Mutational analysis of an antibody Fv against Mth938-like domain-containing protein

Target, Mth938-like domain-containing protein: MAWEAGQGHYPYQATIDAYGDGGFRFAEMSHRGSLICLPSGMYAWHVEAAGDVTLVSLARVIESADNIDVLLIGMGPDIAAIPPEIRATLREKGVIVEAVSTGSAIRTYNVLLAENRAVGAALISVEKAR

Starting Fv, with heavy (HC) and light (LC) chains each numbered sequentially: VH: QVQLQQSGADLVRPGASVKLSCTASGFDLTKLFLHWVKQRPEQGLEWIGRIYAQKGGAKYAPKFQDKATLTADTSSNTAYLQLSSLTSEDTAVYYCGRKSKGISWGQGTTLTVSS VL: DIVMTQSQKLMSTSVGDRVSITCKASQIVKEMVAWYQQKPGQSPKPLIYLASNRATGVPDRFTGSGSGTDFTLTINNVQSDDLADYFCLQGFSVPLTFGAGTKLELK

A model of the two together, with the target as the first chain:
């Protein structure tokens, strides 16, 4: 069963099994496009580039802030800065933000999720895994 | 009004089991992690574990893996801490807590294990 | 397990003073430290989360600082209502662990 960007919501949080080719694999499925991962589930995310990461594009994460302690933001193939108001808004809600490459974000997210930590991720898709 | 209401004080004999409750009002406990801690005057506060009832998973501190069982009843919005094979070391105050800019705790349940 | 050490078990102070209570982690915990106040017969009250953010309703005379392994709760202009036990919690690694506490009392 293929799951593509913008098609919906998978109601369980999952580790990311693979990434690249503009998408992610999790829970025996493939998703094209960017991805939000929360305790409430996996969601298609419309953000395609680091410059599109804003409080508005992270609204679903912000609404779920009481359910996570850490948010991993995968900024694409390389590190990119995020607007300071994103860190400040999430910190006020008790969430530490780590903005790193998508590959690094996935690795940390998977470790924290396997430890049953309260973790979320917002992952910009990339063409090549590293 | 967001509130965690814990069950009342209990006096039990060694070797028995007990089930302590924590009822949420003003929020759906299945949408949040719920933590449990044990407090004794000489040993301070110890984290027992946490549960995320919607996913059905609980995580325990190693020393409590064979002592404690965390469950939840979504229909009654209530979480439970079951303690087995009670000894005098289980005499303590037990708190449940939820994240809300820090962890907000219930009022606590005093458990006394005595022959 | 990460050990949270509060080396000061008891601190004596006077109303109006500035007091600093320390907490040291045995490993890096970044900023995932909280501070709690507890009075006899009461549940712990959150004071500080994420090392430096005040919980709801906490006066600004309570401040938290630190990152990594060394953390401090500072109480400026101590009032009689601040006489309590204070302890830290790390939320970085499972199991979550608490400091043993620091009791603040009047001289």
């Amino acid at each position: 069963m293929a799951w593509e960007a913008g098609q919906g919501h998978y109601p369980y949080q999952a580790t990311i099994d693979a990434y690249g080719d503009g998408g992610f694999r999790f829970a025996e499925m493939s998703h094209r496009g960017s991805l939000i991962c929360l305790p409430s589930g996996m969601y298609a995310w419309h953000v395609e580039a680091a410059g599109d990461v804003t409080l508005v594009s992270l609204a679903r994460v912000i609404e779920s802030a009481d359910n996570i302690d850490v948010l991993l933001i995968g900024m694409g193939p390389d590190i990119a800065a995020i607007p300071p108001e994103i860190r400040a808004t999430l910190r006020e809600k008790g969430v530490i933000v780590e903005a790193v490459s998508t590959g690094s974000a996935i690795r940390t997210y998977n470790v924290l999720l396997a430890e049953n930590r309260a973790v979320g991720a917002a992952l910009i898709s990339v063409e090549k895994a590293r | 009004q967001v509130q965690l209401q814990q069950s009342g004080a209990d006096l039990v004999r060694p070797g028995a089991s007990v089930k302590l409750s924590c009822t949420a009002s003003g929020f759906d406990l299945t949408k949040l992690f719920l933590h449990w801690v044990k407090q004794r005057p000489e040993q301070g506060l110890e984290w027992i574990g946490r549960i995320y009832a919607q996913k059905g998973g609980a995580k325990y501190a190693p020393k409590f893996q064979d002592k404690a069982t965390l469950t939840a009843d979504t229909s009654s919005n209530t979480a439970y801490l079951q303690l087995s094979s009670l000894t005098s070391e289980d005499t303590a105050v037990y708190y449940c807590g939820r994240k809300s800019k820090g962890i907000s705790w219930g009022q606590g349940t005093t458990l006394t294990v005595s022959s | 397990d990460i050990v949270m050490t509060q080396s000061q078990k008891l601190m004596s102070t006077s109303v109006g003073d500035r007091v600093s209570i320390t907490c040291k982690a045995s490993q890096i915990v970044k900023e995932m430290v909280a501070w709690y106040q507890q009075k006899p017969g009461q549940s712990p009250k959150p004071l500080i989360y994420l090392a430096s953010n005040r919980a709801t309703g906490v006066p600004d005379r309570f401040t938290g600082s630190g990152s990594g392994t060394d953390f401090t709760l500072t109480i400026n202009n101590v009032q009689s209502d601040d006489l309590a036990d204070y302890f830290c919690l790390q939320g970085f690694s499972v199991p979550l662990t608490f400091g043993a506490g620091t009791k603040l009392e009047l001289k």

All structures and binding effects were computed, and none was measured.

1. Upon LC V94I, the complex was predicted to form as readily as with the starting Fv. The CDR-L3 valine only grazed target E115 and R117, and isoleucine only grazed E115, so the extra methyl group apparently found little to pack against. The starting Fv remained the template, meaning the best design so far.

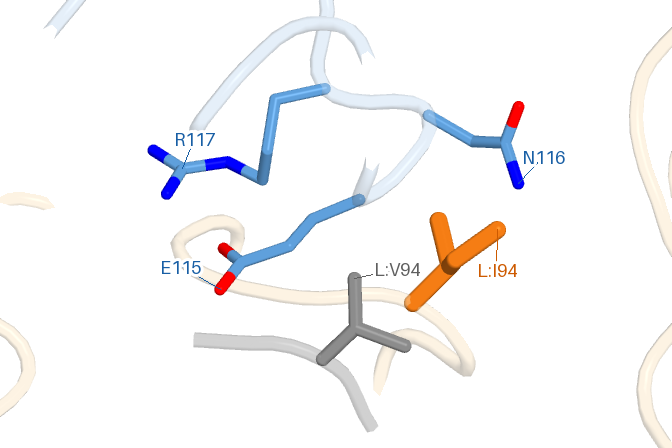
LC V94I near target E115, N116 and R117, with the old side chain gray, the new one orange and target residues blue. Here and below, any dashes link polar atoms that lie close in one sampled model; the description keeps to bonds found in a majority of the models.

2. For this binder, HC L32H, HC K55N and LC F92Y together were predicted to help binding. HC H32 lay against target D66, as leucine had. In CDR-H2, HC K55 had scarcely reached target Q13, whereas asparagine packed against target Y12. LC Y92 kept a backbone hydrogen bond to target R117 and also packed against it. Either new contact could have contributed, and all three mutations entered the template.

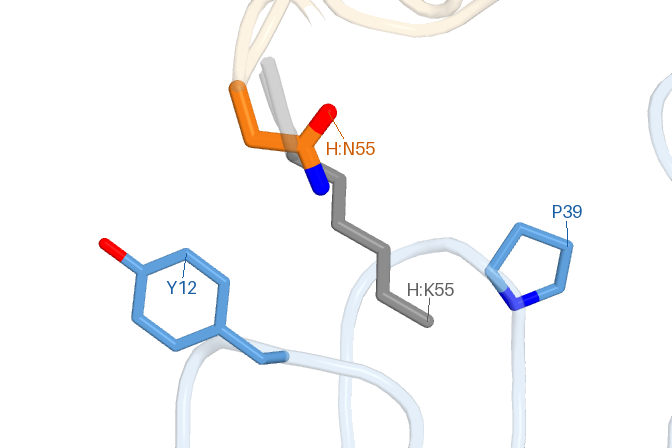
HC K55N near target Y12 and P39, with the old binder laid onto the new pose.

3. The LC M32N variant looked like a worse binder than the template in the model and was dropped. The CDR-L1 methionine had rested on target D69 and I96, while asparagine merely brushed D69. A short polar side chain probably could not cover the hydrophobic I96, and a new hydrogen bond from LC N53 to the target R91 backbone did not compensate.

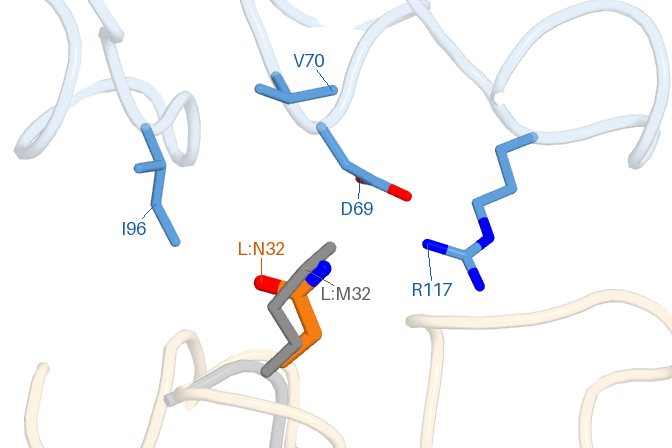
LC M32N near target D69, V70, I96 and R117.

4. The variant with HC R50K, HC S100F and LC Y49G was expected to bind far less avidly than the template and was discarded. It could not be placed reliably on the target, so its contacts were unknown. Previously, HC R50 had hydrogen-bonded to the target N116 backbone, and HC S100 had grazed target D66. The framework residue LC Y49 had covered target E92 and G94 and bonded to the E92 backbone. Losing either anchor, or adding a bulky ring in CDR-H3, could have been responsible.

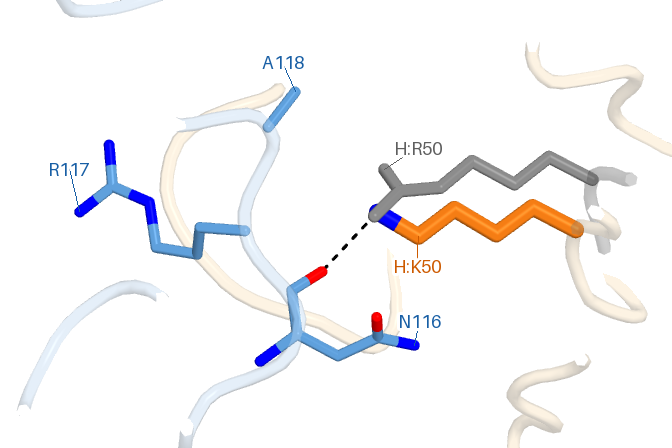
HC R50K with target N116, R117 and A118.

5. Predicted binding strength for the HC Y52F variant was higher than for the template, which it replaced. The CDR-H2 ring still packed against target P39 and S40 and now also met target N67. HC Q54 gained contact with target S40, while HC H32 and HC K99 lost packing on target D66. The tyrosine hydroxyl had formed no hydrogen bond to the target, so its removal may have made the ring easier to bury.

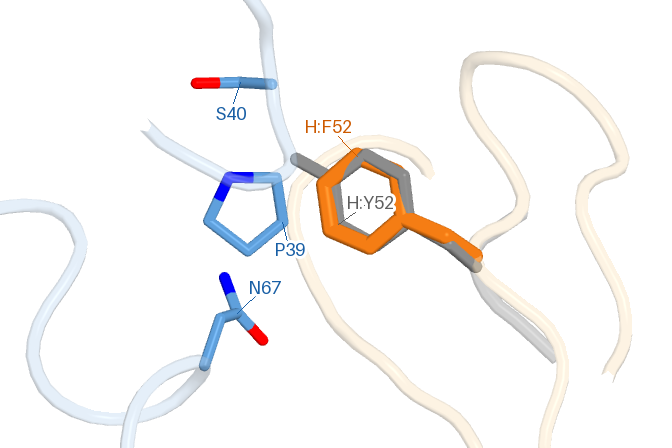
HC Y52F near target P39, S40 and N67.

6. The computed effect on affinity of HC F33W, HC K59H, LC V29I and LC G91T was strongly beneficial, and all four were carried forward. In CDR-H1, tryptophan kept the contacts of phenylalanine with target P39 and N67 and added a hydrogen bond to the N67 backbone, which its indole NH can donate. HC H59 still packed on target N116 but bonded to its backbone, unlike lysine. LC position 29 remained without steady target contact, and LC position 91 still only skimmed target D69. Elsewhere, HC N55 gained bonds to the target P11 and P39 backbones, and LC N53 lost one to target R91. The added backbone bonds offered a plausible explanation, although no mutation was isolated.

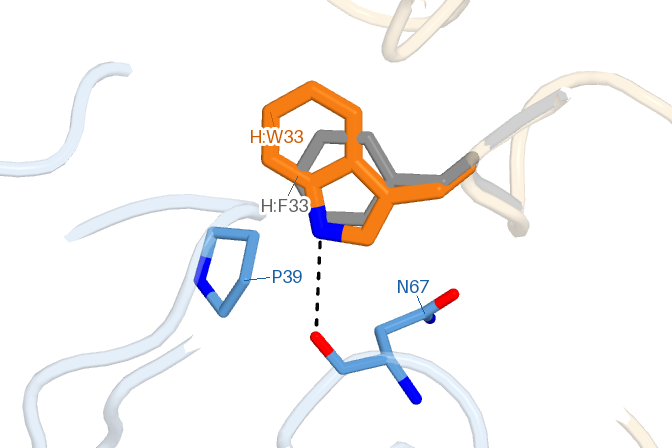
HC F33W near target P39 and N67.

7. Upon HC Q54Y, the modelled complex formed about as readily, and the template was unchanged. Glutamine had hydrogen-bonded to the target P11 and S40 backbones, whereas tyrosine lay against target H9 and P11. Ring packing apparently offset the lost polar contacts at this CDR-H2 position.

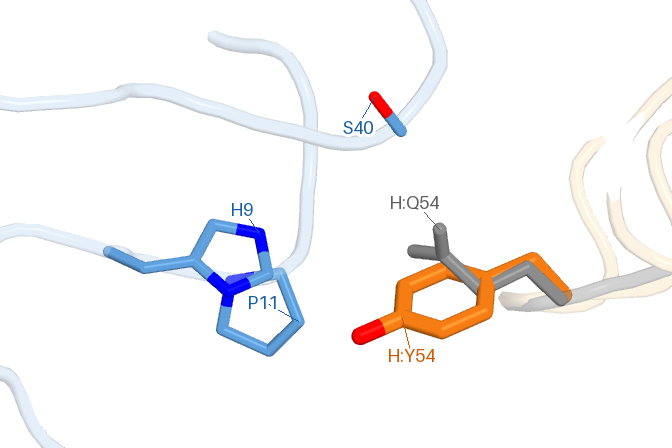
HC Q54Y near target H9, P11 and S40.

8. Combining HC W33L, HC H59Q and LC K30Q was predicted to hinder binding, and none was kept. HC L33 lost the packing on target P39 and the extra bond to the target N67 backbone. HC Q59 touched target N116 without a hydrogen bond, and neutral LC Q30 gave up the salt bridge with target E98. Each mutation removed a polar interaction, so the cost could have been shared.

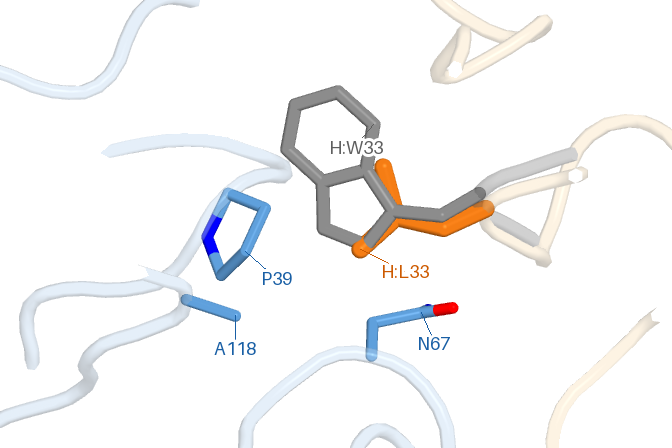
HC W33L near target P39, N67 and A118.

9. The variant carrying HC H32R, HC W33I and HC H59K looked like a far worse binder in the model and was rejected. HC R32 turned a marginal contact with target D66 into a salt bridge, and HC K59 still bonded to target N116, though no longer to its backbone. HC I33, like leucine, lost target P39 and the extra N67 bond, while HC N55 lost both backbone bonds. Designs 8 and 9 together suggested that the indole mattered, but both also replaced HC H59.

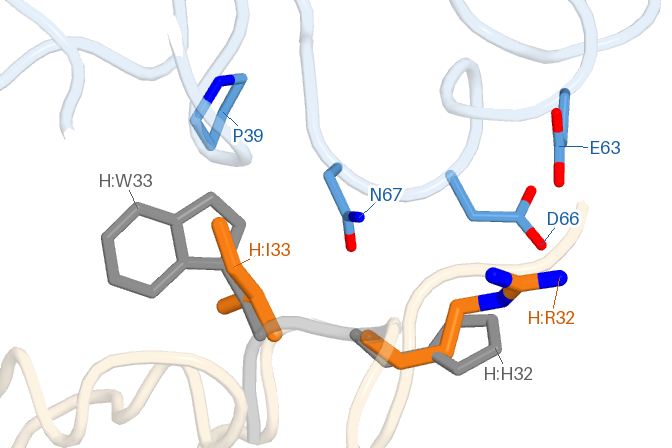
HC W33I and HC H32R near target P39, E63, D66 and N67.

10. The HC K101H variant was expected to bind about as well as the template, which kept its lysine. The CDR-H3 salt bridge with target E92 gave way to a hydrogen bond and packing with the same glutamate. A full positive charge therefore seemed dispensable here.

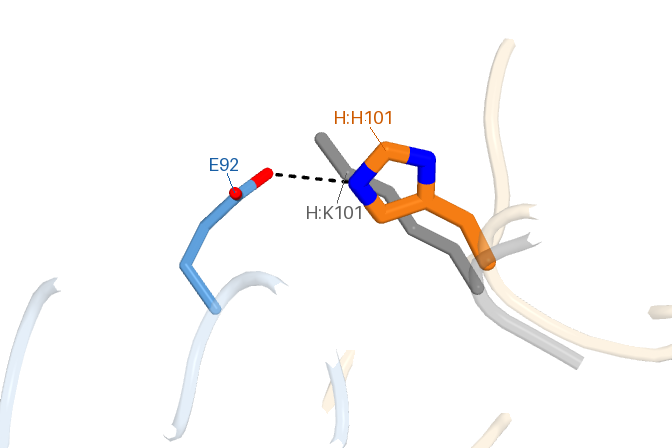
HC K101H near target E92.

11. Computed binding strength for the LC M32L variant was level with the template, and methionine was retained. Leucine still packed against target D69 and I96 but lost V70, while LC S52 gained a hydrogen bond to target R91. Set beside design 3, this suggested that hydrophobic coverage of I96 mattered more than exact side-chain shape.

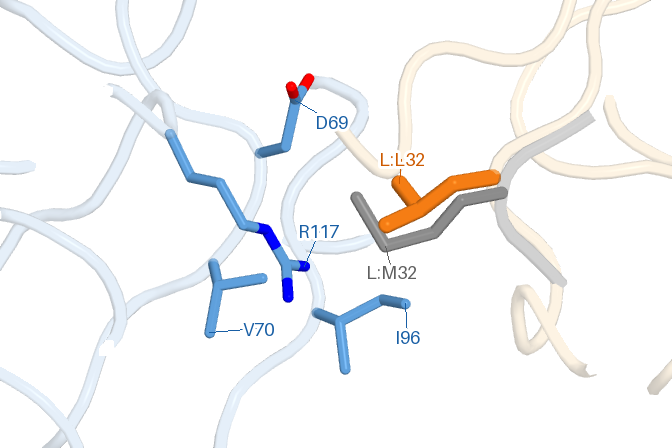
LC M32L near target D69, V70, I96 and R117.

12. No effect on affinity was expected from HC S100H, which was not adopted. Serine had hardly contacted target D66, whereas histidine packed against it and formed a hydrogen bond. The neighboring HC K99 lost its bond to the target G94 backbone, which may have cancelled the gain.

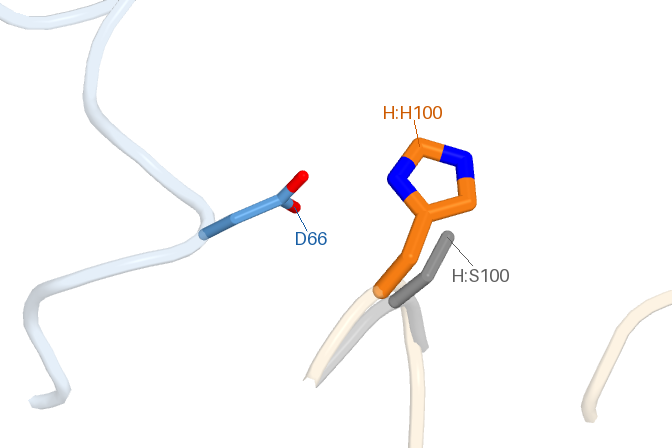
HC S100H near target D66.

13. Upon HC R98K, HC S100G and LC Y92H, the complex was predicted to form about as readily, leaving the template in place. HC K98 preserved the salt bridge with target D66, and HC G100 stayed as peripheral as serine. LC H92 kept the packing and backbone bond with target R117. Retaining the charge and a flat ring appeared sufficient.

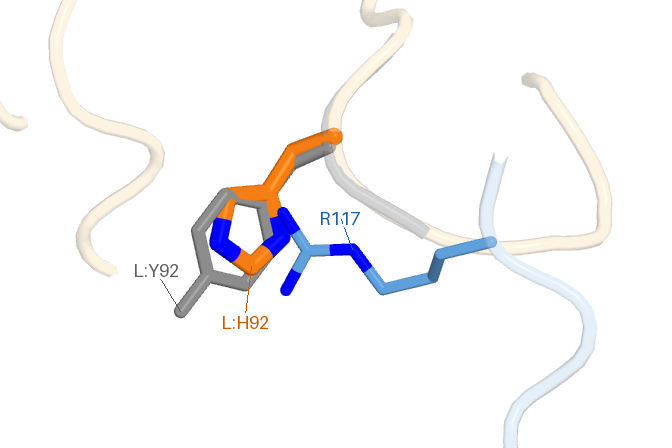
LC Y92H near target R117.

14. Together, HC Q54G, HC S100E, LC M32L and LC N53D were predicted to be binding-neutral and were not carried forward. HC G54 lost the contacts with target P11 and S40, HC E100 only grazed target D66, and LC L32 behaved as in design 11. LC D53 exchanged a bond to the target R91 backbone for a salt bridge with that arginine, possibly balancing the loss in CDR-H2.

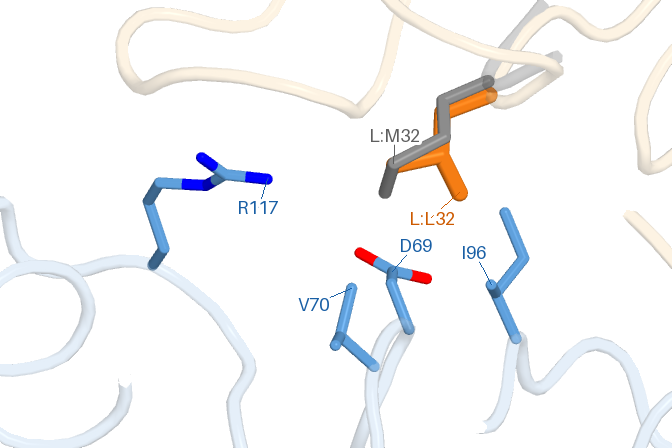
LC M32L near target D69, V70, I96 and R117.

15. The variant with HC F52W, HC N55L, LC L50P and LC V94T looked like a far worse binder in the model and was set aside. HC W52 and LC P50 contacted the same target residues as their predecessors, and LC T94 traded packing on target N116 for a bond to the target E115 backbone. HC L55 still touched target Y12 but lost the P11 and P39 backbone bonds, and HC Q54 lost its contacts too. Disruption of this CDR-H2 network was a plausible cause, although strain from proline or the larger ring could not be excluded.

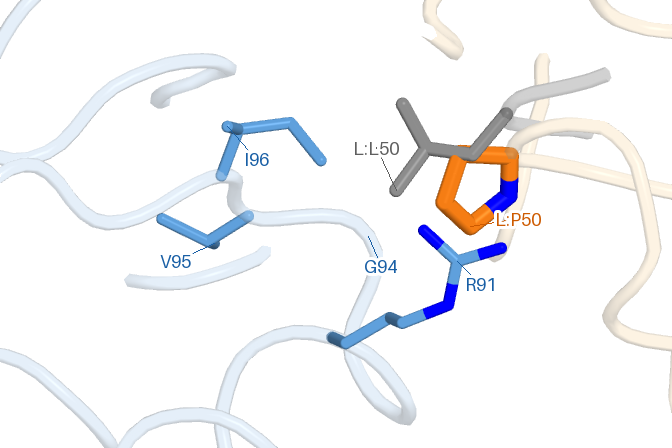
LC L50P near target R91, G94, V95 and I96.

16. The variant with HC F52Y, LC L50R and LC Y92W was expected to bind less avidly than the template and was not kept. HC Y52 retained its contacts but restored the hydroxyl disfavored in design 5. LC W92 stayed on target R117 and also reached target I96. In CDR-L2, LC R50 bonded to the target E92 backbone but lost the contacts of leucine with target R91 and I96, perhaps because a positive charge suited neither neighbor. HC K99 also lost its bonds to the target I68 and G94 backbones.

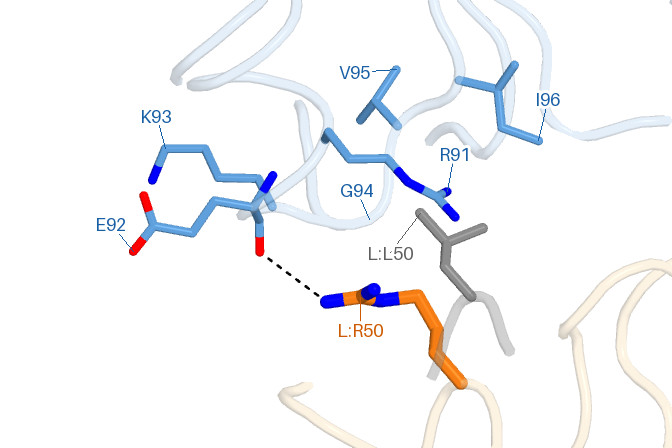
LC L50R near target R91, E92, G94 and I96.

Design 6 was the best overall and was predicted to bind far better than the starting Fv, with a confidently modelled interface. It carried HC L32H, F33W, Y52F, K55N and K59H, and LC V29I, G91T and F92Y.

Final sequence: VH: QVQLQQSGADLVRPGASVKLSCTASGFDLTKHWLHWVKQRPEQGLEWIGRIFAQNGGAHYAPKFQDKATLTADTSSNTAYLQLSSLTSEDTAVYYCGRKSKGISWGQGTTLTVSS VL: DIVMTQSQKLMSTSVGDRVSITCKASQIIKEMVAWYQQKPGQSPKPLIYLASNRATGVPDRFTGSGSGTDFTLTINNVQSDDLADYFCLQTYSVPLTFGAGTKLELK

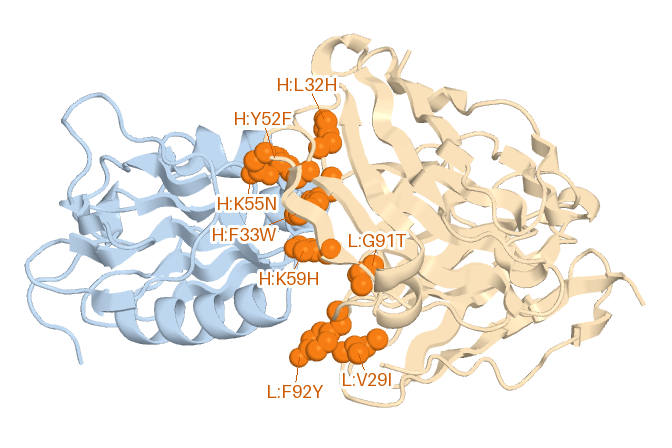
The final complex, with the target pale blue, the binder pale orange and side chains differing from the start as orange spheres.

The predictions favored aromatic packing around target P39 and N67, using tryptophan at HC 33 and phenylalanine at HC 52. They also favored side chains able to bond to the target backbone: HC N55 at P11 and P39, and HC R50 and H59 at N116. Of these positions, only HC 52 was tested alone.

In the preferred design, HC R98, HC K99, HC K101 and LC K30 paired with the acidic target residues D66, D69, E92 and E98, respectively, and LC E31 paired with target R91. Lysine was tolerated at HC 98 and histidine at HC 101. The target surface around G94 and I96 suited methionine or leucine at LC 32, leucine at LC 50 and tyrosine at LC 49, while a ring at LC 92 covered target R117. HC 54 and HC 100 accepted varied side chains without predicted gain.

The predictions argued most directly against a short polar residue at LC 32 and tyrosine at HC 52. Evidence from combined mutations also cautioned against aliphatic residues at HC 33 or HC 55, arginine or proline at LC 50, and glycine at LC 49.